The target was bacterial ATP synthase subunit delta.

Target sequence: MTNSRAAIRYAKALLQQAQETNVLEAVAADMQEMATIIGGNEDFKSFLANPTLTATQKQAGFEAVFTAVQPLVAHTFKALLDNKRSGLTLAVAVAFTDLYEQAQGKANAVVTSAVALSESLEKEIKEKVAKLINKEVTITNLVDPSLLGGFILRVGDLQYNASVAAQLQQLEREFTNI

Starting minibinder: MKKKLKKLIKEVEQLLGRYRRRARKAKRALREFEENHPPDDKDSRRKLRKLRLNARIFEKLYEATEAHLKKLKKKLR

Structure prediction before any mutation:
Amino acid sequence: MTNSRAAIRYAKALLQQAQETNVLEAVAADMQEMATIIGGNEDFKSFLANPTLTATQKQAGFEAVFTAVQPLVAHTFKALLDNKRSGLTLAVAVAFTDLYEQAQGKANAVVTSAVALSESLEKEIKEKVAKLINKEVTITNLVDPSLLGGFILRVGDLQYNASVAAQLQQLEREFTNI
Amino acid sequence: MKKKLKKLIKEVEQLLGRYRRRARKAKRALREFEENHPPDDKDSRRKLRKLRLNARIFEKLYEATEAHLKKLKKKLR
Repeated sequence: MTNSRAAIRYAKALLQQAQETNVLEAVAADMQEMATIIGGNEDFKSFLANPTLTATQKQAGFEAVFTAVQPLVAHTFKALLDNKRSGLTLAVAVAFTDLYEQAQGKANAVVTSAVALSESLEKEIKEKVAKLINKEVTITNLVDPSLLGGFILRVGDLQYNASVAAQLQQLEREFTNI
Repeated sequence: MKKKLKKLIKEVEQLLGRYRRRARKAKRALREFEENHPPDDKDSRRKLRKLRLNARIFEKLYEATEAHLKKLKKKLR
């Protein structure tokens, strides 16, 4: 999934604030958890995006699920909500994880699939991508039940469809071909 | 009384019903996994944690929606 410019702006602001107040690692853990929970639950994702629900209901739902997040994370969600952008919550979490991993010399591999990845497939993707790009890789699995088949793999600005094997071969050509 | 408020209450009631059904499905999936006596290994513990989390999410969404509905109904009086 390609990150929106608005989501990137929120993620960059949160990253800067977390660095300035020395809570970067704790905020990053919260963002990764939010990406996993929201990205793995289509109904919760839809709840946050539903324009007919009130800000009060969305705040209550967020707080009920995320009971111990950093103050900066809670503040960021409140800002999204006040600007009627709570539907961007997942995208902000993914964009933050992208930026955080990039700053660590790592990569975030975002895999969108119709059902949650098995642990063995997740590990295989992680290992093969890490070998191809010569970096440590974090997997973020987003579940989109509307996907008819296959996977969408994104690493940085590159996005691939089809089987995992074909996606990894395409990535290899792009990083080794000059 | 407000026409818009009655419409919102009806929409929230429908949403509450959906979260109740999802919570029941999530609890059933958790119960079925536990009743199959999964081995005590890392893979099984990870799957159990995911099933428990999913059940908790829908339970909490149901609770938040129910509380909101109660507040809306008080405004109707």

All structures and binding changes described here were predicted, not measured.

The first variant made the substitution Arg22Lys in binder helix 1, where the arginine formed a salt bridge with target Asp43. The predicted outcome was a large gain in binding, and this became the template, the design on which further substitutions were made. Lysine kept the same salt bridge, so the contacts did not explain the gain.

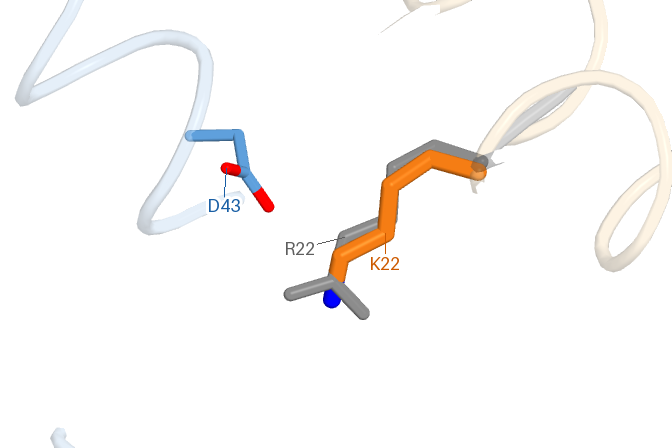
Arg22Lys beside target Asp43, with the old side chain gray, the new one orange and the target's residues blue. In every panel, a dashed line is a polar contact in that particular model; only those that persist from model to model count as bonds in the text.

Leu15Met changed a helix 1 leucine that rested against target Leu53. Owing to this substitution, the modelled complex weakened sharply. Methionine reached target Phe47 as well as Leu53, but binder Arg18 lost its salt bridge to target Asp43, and binder Leu8 left target Thr52. The longer side chain may have shifted the helix.

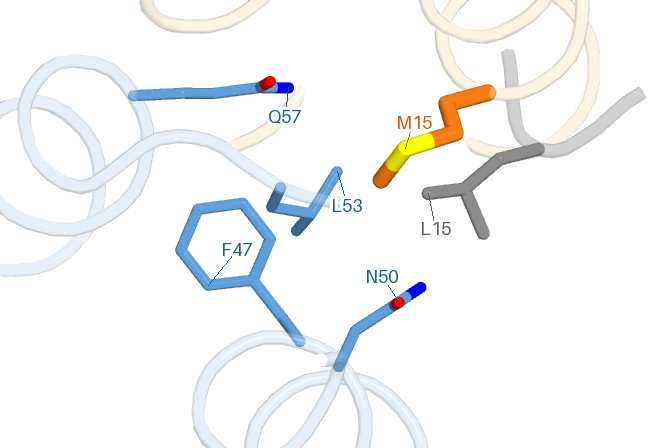
Leu15Met with target Phe47, Asn50, Leu53 and Gln57.

In helix 2, Ile57Arg replaced a side chain nestled against target Ile37, Asn41 and Phe44. The computed verdict was strongly detrimental. No reliable binding arrangement emerged, probably because a long, charged residue was a poor match for this mostly hydrophobic patch.

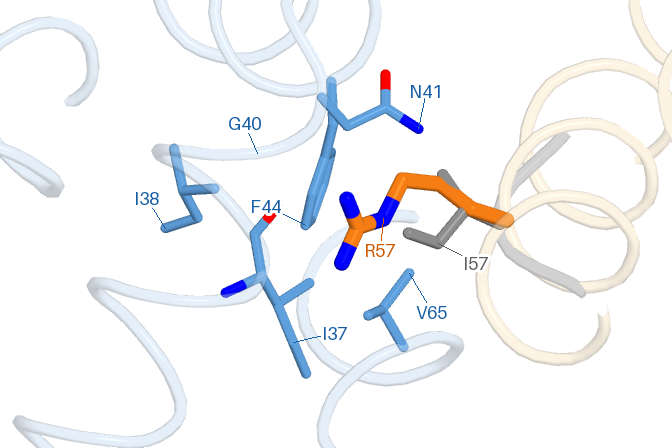
Ile57Arg laid onto the template's pose, near target Ile37, Asn41, Phe44 and Val65.

Leu15Phe put an aromatic ring at the helix 1 contact with target Leu53. Of the two designs, the template was by far the better predicted binder. The variant could not be placed with confidence. Together with the methionine result, this suggested that the site needed leucine's shape as well as its hydrophobicity.

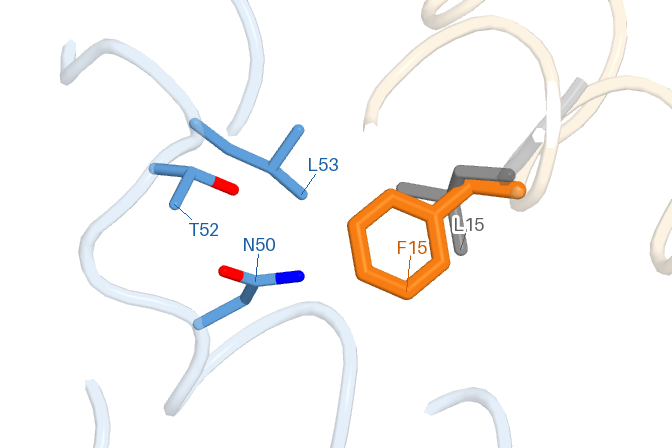
Leu15Phe with target Asn50, Thr52 and Leu53.

The next variant combined Arg18Tyr in helix 1 with Leu53Thr, Arg56Lys and His68Tyr in helix 2. The original residues contacted target Asp43, Ile37, the Val65 backbone and Gln57, respectively. In silico, affinity fell far below the template's, and the binding geometry was uncertain. Losing Arg18's charge or binder Leu53's hydrophobic surface could have hurt, but no single substitution could be blamed.

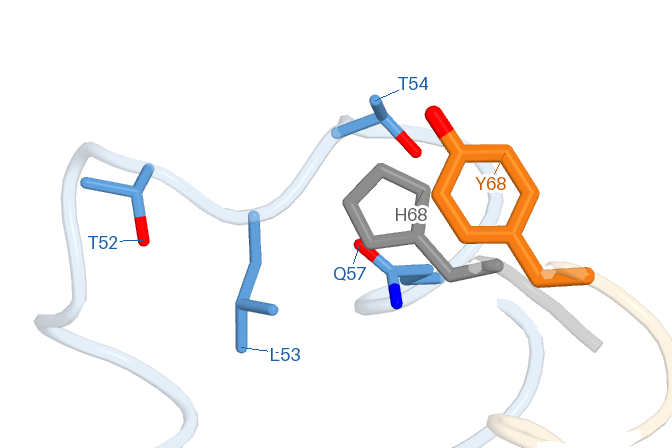
His68Tyr with target Thr52, Leu53, Thr54 and Gln57.

Ile57Val trimmed one carbon from the residue facing target Ile37, Asn41 and Phe44. The result was a predicted gain in binding, and the variant became the template. Valine sat against target Phe44 and Val65. Elsewhere, binder Leu8 reached target Leu53, binder Phe58 met target Asn41, and binder Glu11 hydrogen-bonded to target Asn50. A smaller, still hydrophobic residue may have let both helices settle more comfortably.

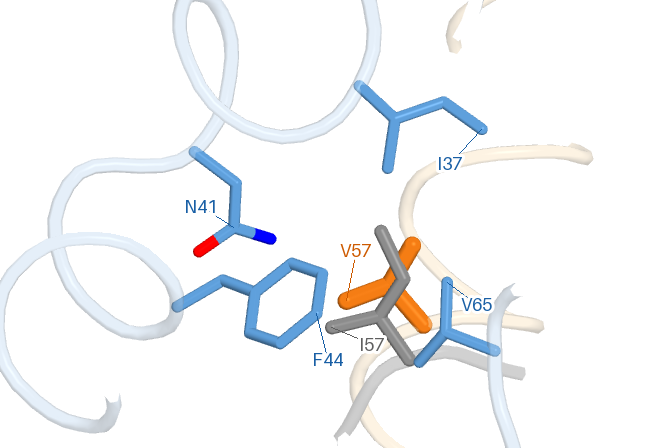
Ile57Val with target Ile37, Asn41, Phe44 and Val65.

Lys60Arg and His68Phe came together in helix 2. Lys60 had leaned on target Ala64, while His68 hydrogen-bonded to target Thr54 and touched Thr56 and Gln57. With this pair, the predicted complex became much weaker and lacked a dependable structure. Phenylalanine's inability to make that hydrogen bond and arginine's bulkier tip were both plausible causes.

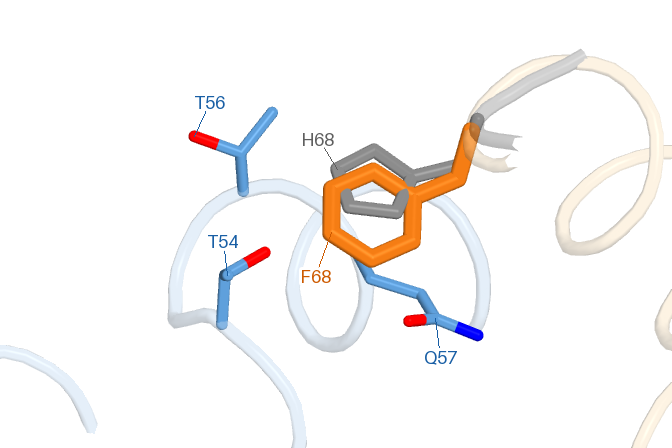
His68Phe laid onto the template's pose, beside target Thr54, Thr56 and Gln57.

Ala64Arg replaced a helix 2 alanine that lay against target Ala60. The prediction judged it highly detrimental. No convincing bound model was found, and the likely reason was that a close approach between two alanines left no room for arginine.

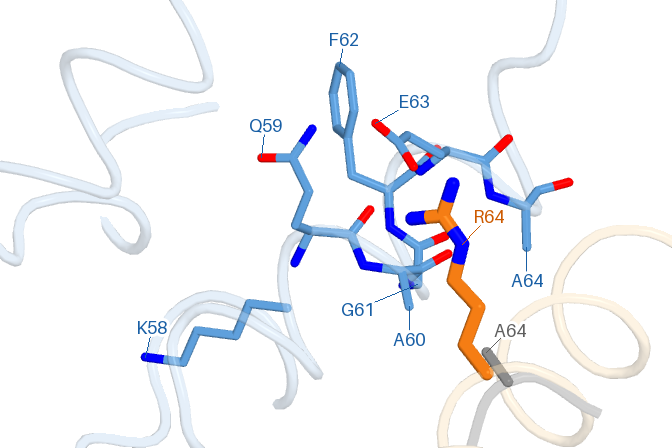
Ala64Arg laid onto the template's pose, along target residues Lys58 to Ala64.

Arg56Lys was then tried alone, at a helix 2 position that only grazed target Ala64, Val65 and Thr67. Between template and variant, the better predicted binder was the template. Lysine still brushed the first two, but the contacts of binder Leu8 and Glu11 with target Leu53 and Asn50 disappeared. The light local contacts offered little explanation.

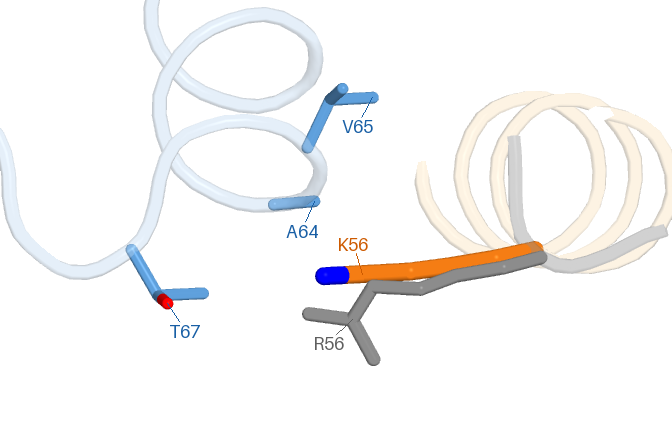
Arg56Lys with target Ala64, Val65 and Thr67.

Arg46Pro, early in helix 2, removed an arginine that formed salt bridges with target Glu119 and Glu122, touched Ser118 and hydrogen-bonded to the Leu117 backbone. Computed affinity declined relative to the template. Proline retained only packing against target Glu119, and binder Asp43 lost its hydrogen bond to that residue's backbone. Giving up a positive charge beside the acidic patch probably mattered, and proline may also have disturbed the helix.

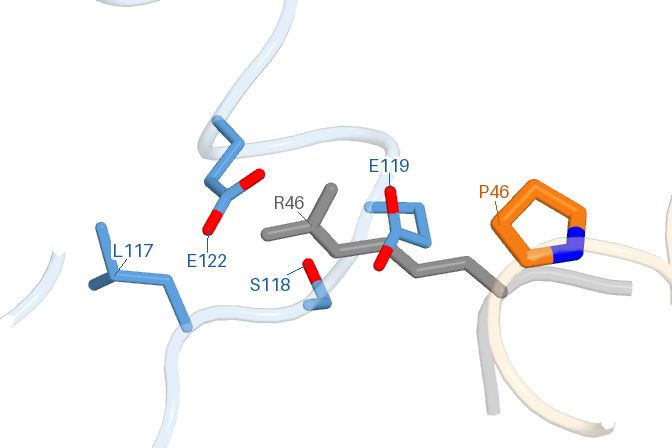
Arg46Pro with target Leu117, Ser118, Glu119 and Glu122.

Leu61Ala shortened the helix 2 residue that covered target Phe44 and Phe47. The predicted outcome was a large loss of binding, with no trustworthy placement on the target. A methyl group was presumably too small to fill the space against those aromatic rings.

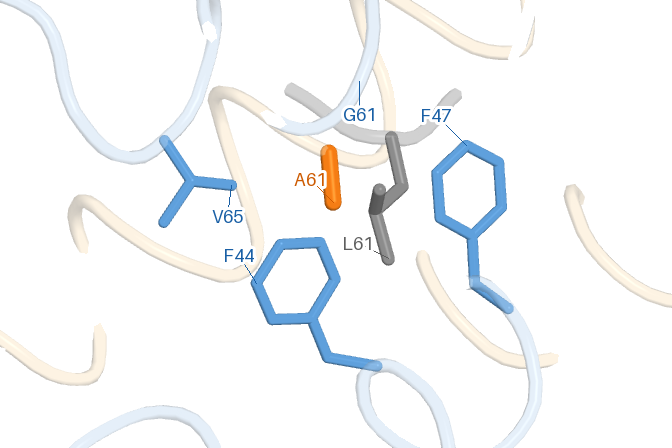
Leu61Ala with target Phe44, Phe47, Gly61 and Val65.

Lys60Ala and His68Tyr revisited the lysine beside target Ala64 and the histidine beside target Thr54, Thr56 and Gln57. Owing to the pair, the modelled complex strengthened, and both entered the template. Binder Ala60 kept the contact with target Ala64, while Tyr68 lay across target Leu53, Thr54 and Gln57 without histidine's hydrogen bond. That bond therefore seemed dispensable. Less bulk at 60, broader ring packing at 68, or both may have helped. His68Tyr had also been in an earlier, poorly performing combination, a reminder that a group's result need not apply to each member.

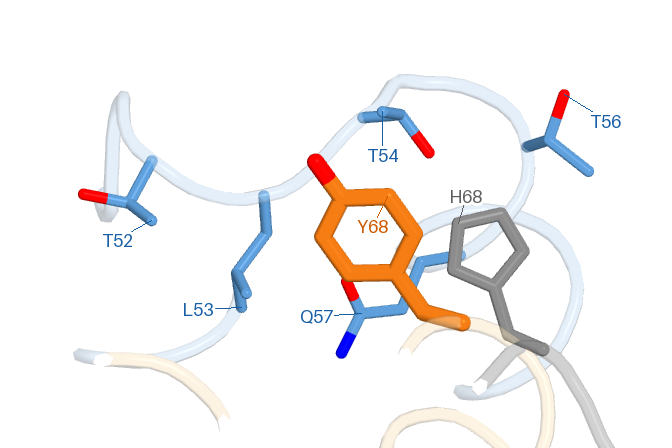
His68Tyr with target Thr52, Leu53, Thr54, Thr56 and Gln57.

Lys42Pro, Arg46Lys, Asn54Asp and Thr65Val were made together along helix 2. Lys42 had no consistent partner, Arg46 now just rested on target Glu119, and Asn54 and Thr65 hydrogen-bonded to target Asn41 and Gln57, respectively. The computed verdict was beneficial, and all four were carried forward.

Pro42 and Lys46 both met target Glu119, with Lys46 also making a salt bridge to Glu122 and a hydrogen bond to the Leu117 backbone. Binder Asp54 and Val65 made only faint contact. Meanwhile, binder Asp43 escaped a like-charge approach to target Glu119 and hydrogen-bonded to Ser120, and binder Lys50 bonded to the backbone of target Gly40. A better fit at the acidic patch may have outweighed the lost hydrogen bonds, though no substitution was isolated.

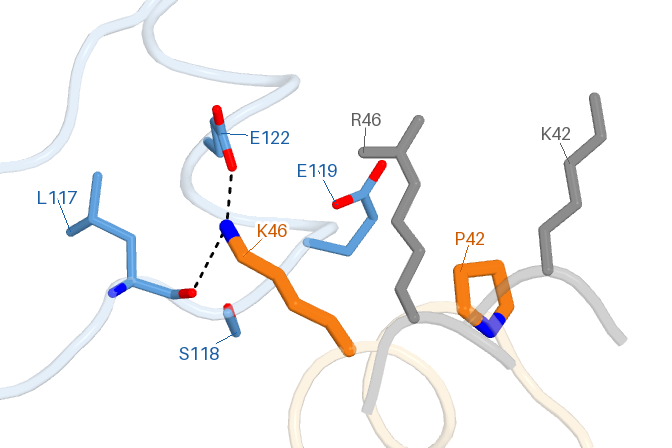
Arg46Lys and Lys42Pro with target Leu117, Ser118, Glu119 and Glu122.

Lys50Val and Ala60Glu altered the lysine that reached target Gly40 and Ala116 and the alanine facing target Ala64. Of the two designs, the template was expected to bind far better. The variant's position on the target was unresolved. Valine could not supply lysine's hydrogen bond, and glutamate brought bulk and charge to a small nonpolar contact, so either might have been responsible.

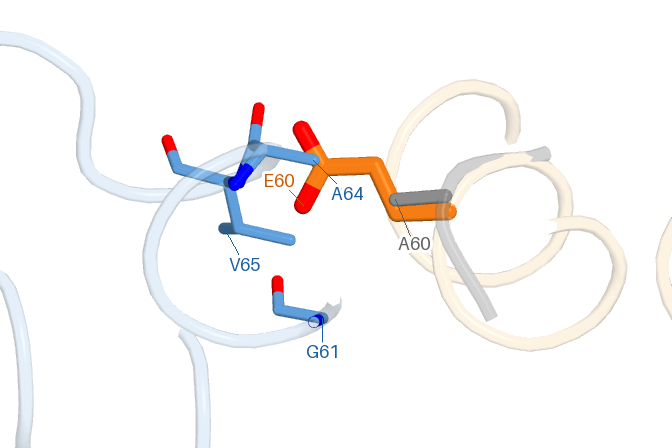
Ala60Glu laid onto the template's pose, near target Gly61, Ala64 and Val65.

Another helix 2 variant carried Leu53Val, Arg56Tyr, Leu61Phe and Tyr68Arg. On the target, the old residues engaged, in order, Ile37, the Val65 backbone, Phe44 and Phe47, and the surface around Thr54. In silico, affinity dropped steeply from the template's, and no credible docking remained. Reshaping so much of the packing face probably spoiled the fit, although the individual effects could not be separated.

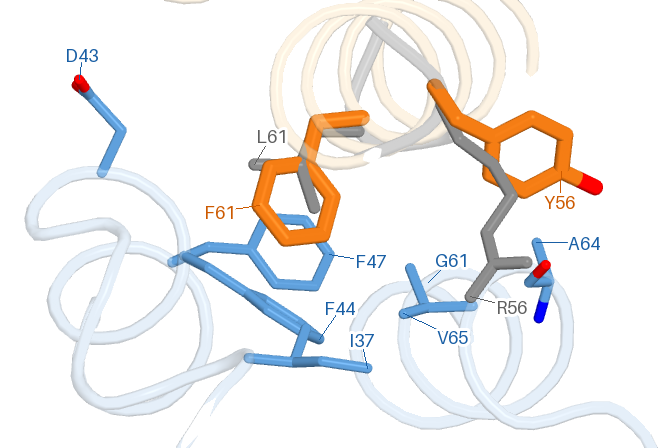
Leu61Phe and Arg56Tyr laid onto the template's pose, near target Ile37, Phe44, Phe47 and Val65.

Val12Ile, Arg18Asn and Tyr19Met in helix 1 were combined with Lys46Met in helix 2. Val12 had skimmed target Thr52, Tyr19 lay on target Phe47, and Arg18 and Lys46 paired with target Asp43 and Glu122. The outcome was a heavy loss of predicted binding, without a well-defined complex. Removing positive charge at both acidic sites was a plausible cause, as was losing the aromatic ring.

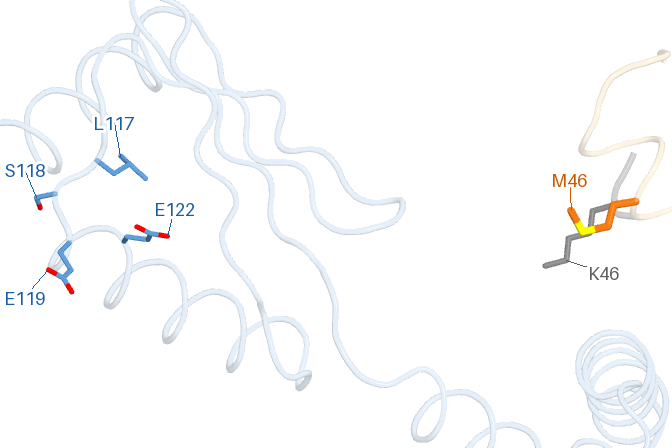
Lys46Met with target Leu117, Ser118, Glu119 and Glu122.

Leu53Met exchanged the helix 2 leucine resting on target Ile37. The modelled complex held about as well as before, and the template was left unchanged. Methionine made the same contact, suggesting that either hydrophobic side chain could serve here.

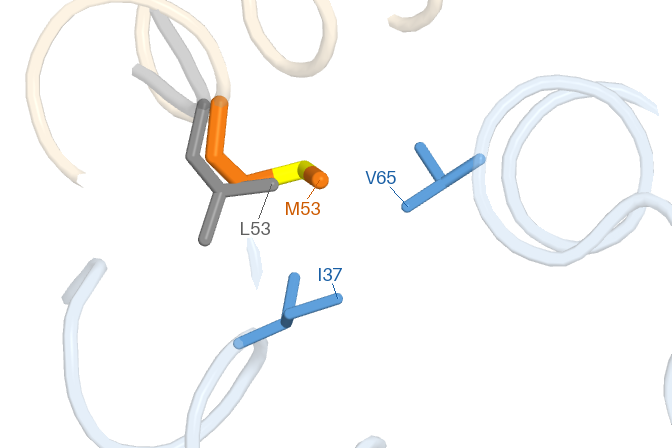
Leu53Met with target Ile37 and Val65.

Leu61Ile moved the branch point of the side chain lying against target Phe44 and Phe47. The predicted verdict was severely detrimental. Isoleucine still touched both rings, but binder Tyr19 and Ala64 each lost contact with target Phe47. Considered alongside Leu61Ala, this implied that both leucine's size and its shape supported the surrounding packing.

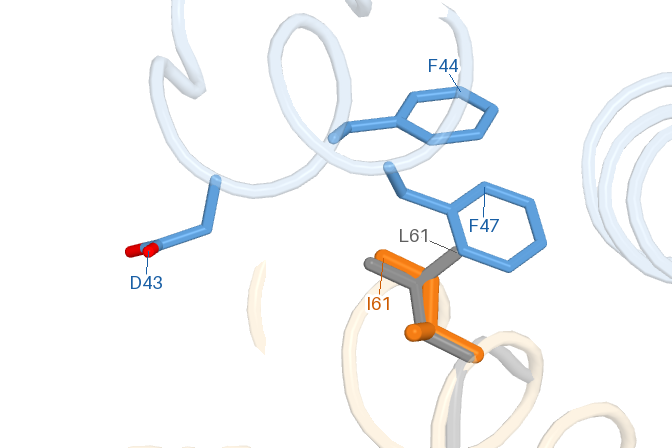
Leu61Ile with target Asp43, Phe44 and Phe47.

The best design overall carried Arg22Lys, Lys42Pro, Arg46Lys, Asn54Asp, Ile57Val, Lys60Ala, Thr65Val and His68Tyr. It was predicted to bind far better than the starting design, with a confidently modelled interface.

Final sequence: MKKKLKKLIKEVEQLLGRYRRKARKAKRALREFEENHPPDDPDSRKKLRKLRLDARVFEALYEAVEAYLKKLKKKLR

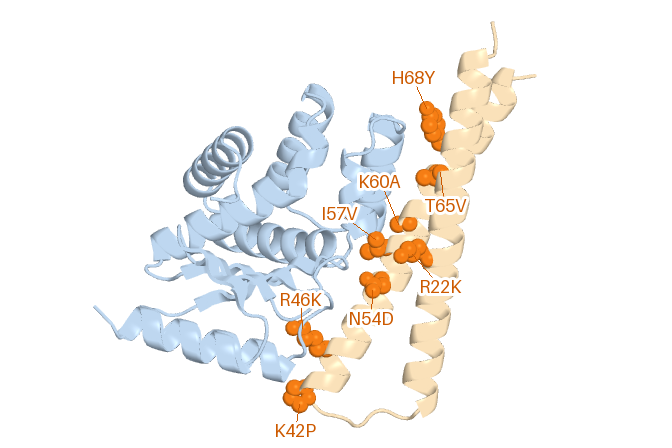
The final complex, with the target pale blue, the binder pale orange and side chains that differ from the start as orange spheres.

For this target, the predictions favored a closely fitted hydrophobic center. Binder Leu61, Val57, Tyr19 and Ala64 gathered around target Phe44 and Phe47, with Leu15 against target Leu53 and either leucine or methionine at binder position 53 against target Ile37. Alanine at 60 and tyrosine at 68 were favored as a pair.

Around that center, the preferred models placed positive side chains opposite the target's acids: Arg18 and Lys22 at target Asp43, and Lys46 at target Glu119 and Glu122, with binder Pro42 nearby. Binder Lys50 and Arg56 added hydrogen bonds to the target backbone.

The predictions argued against arginine at binder positions 57 and 64, proline at 46 and lysine at 56. They also disfavored every replacement tried for Leu15 and Leu61, where even a conservative hydrophobic substitution was costly.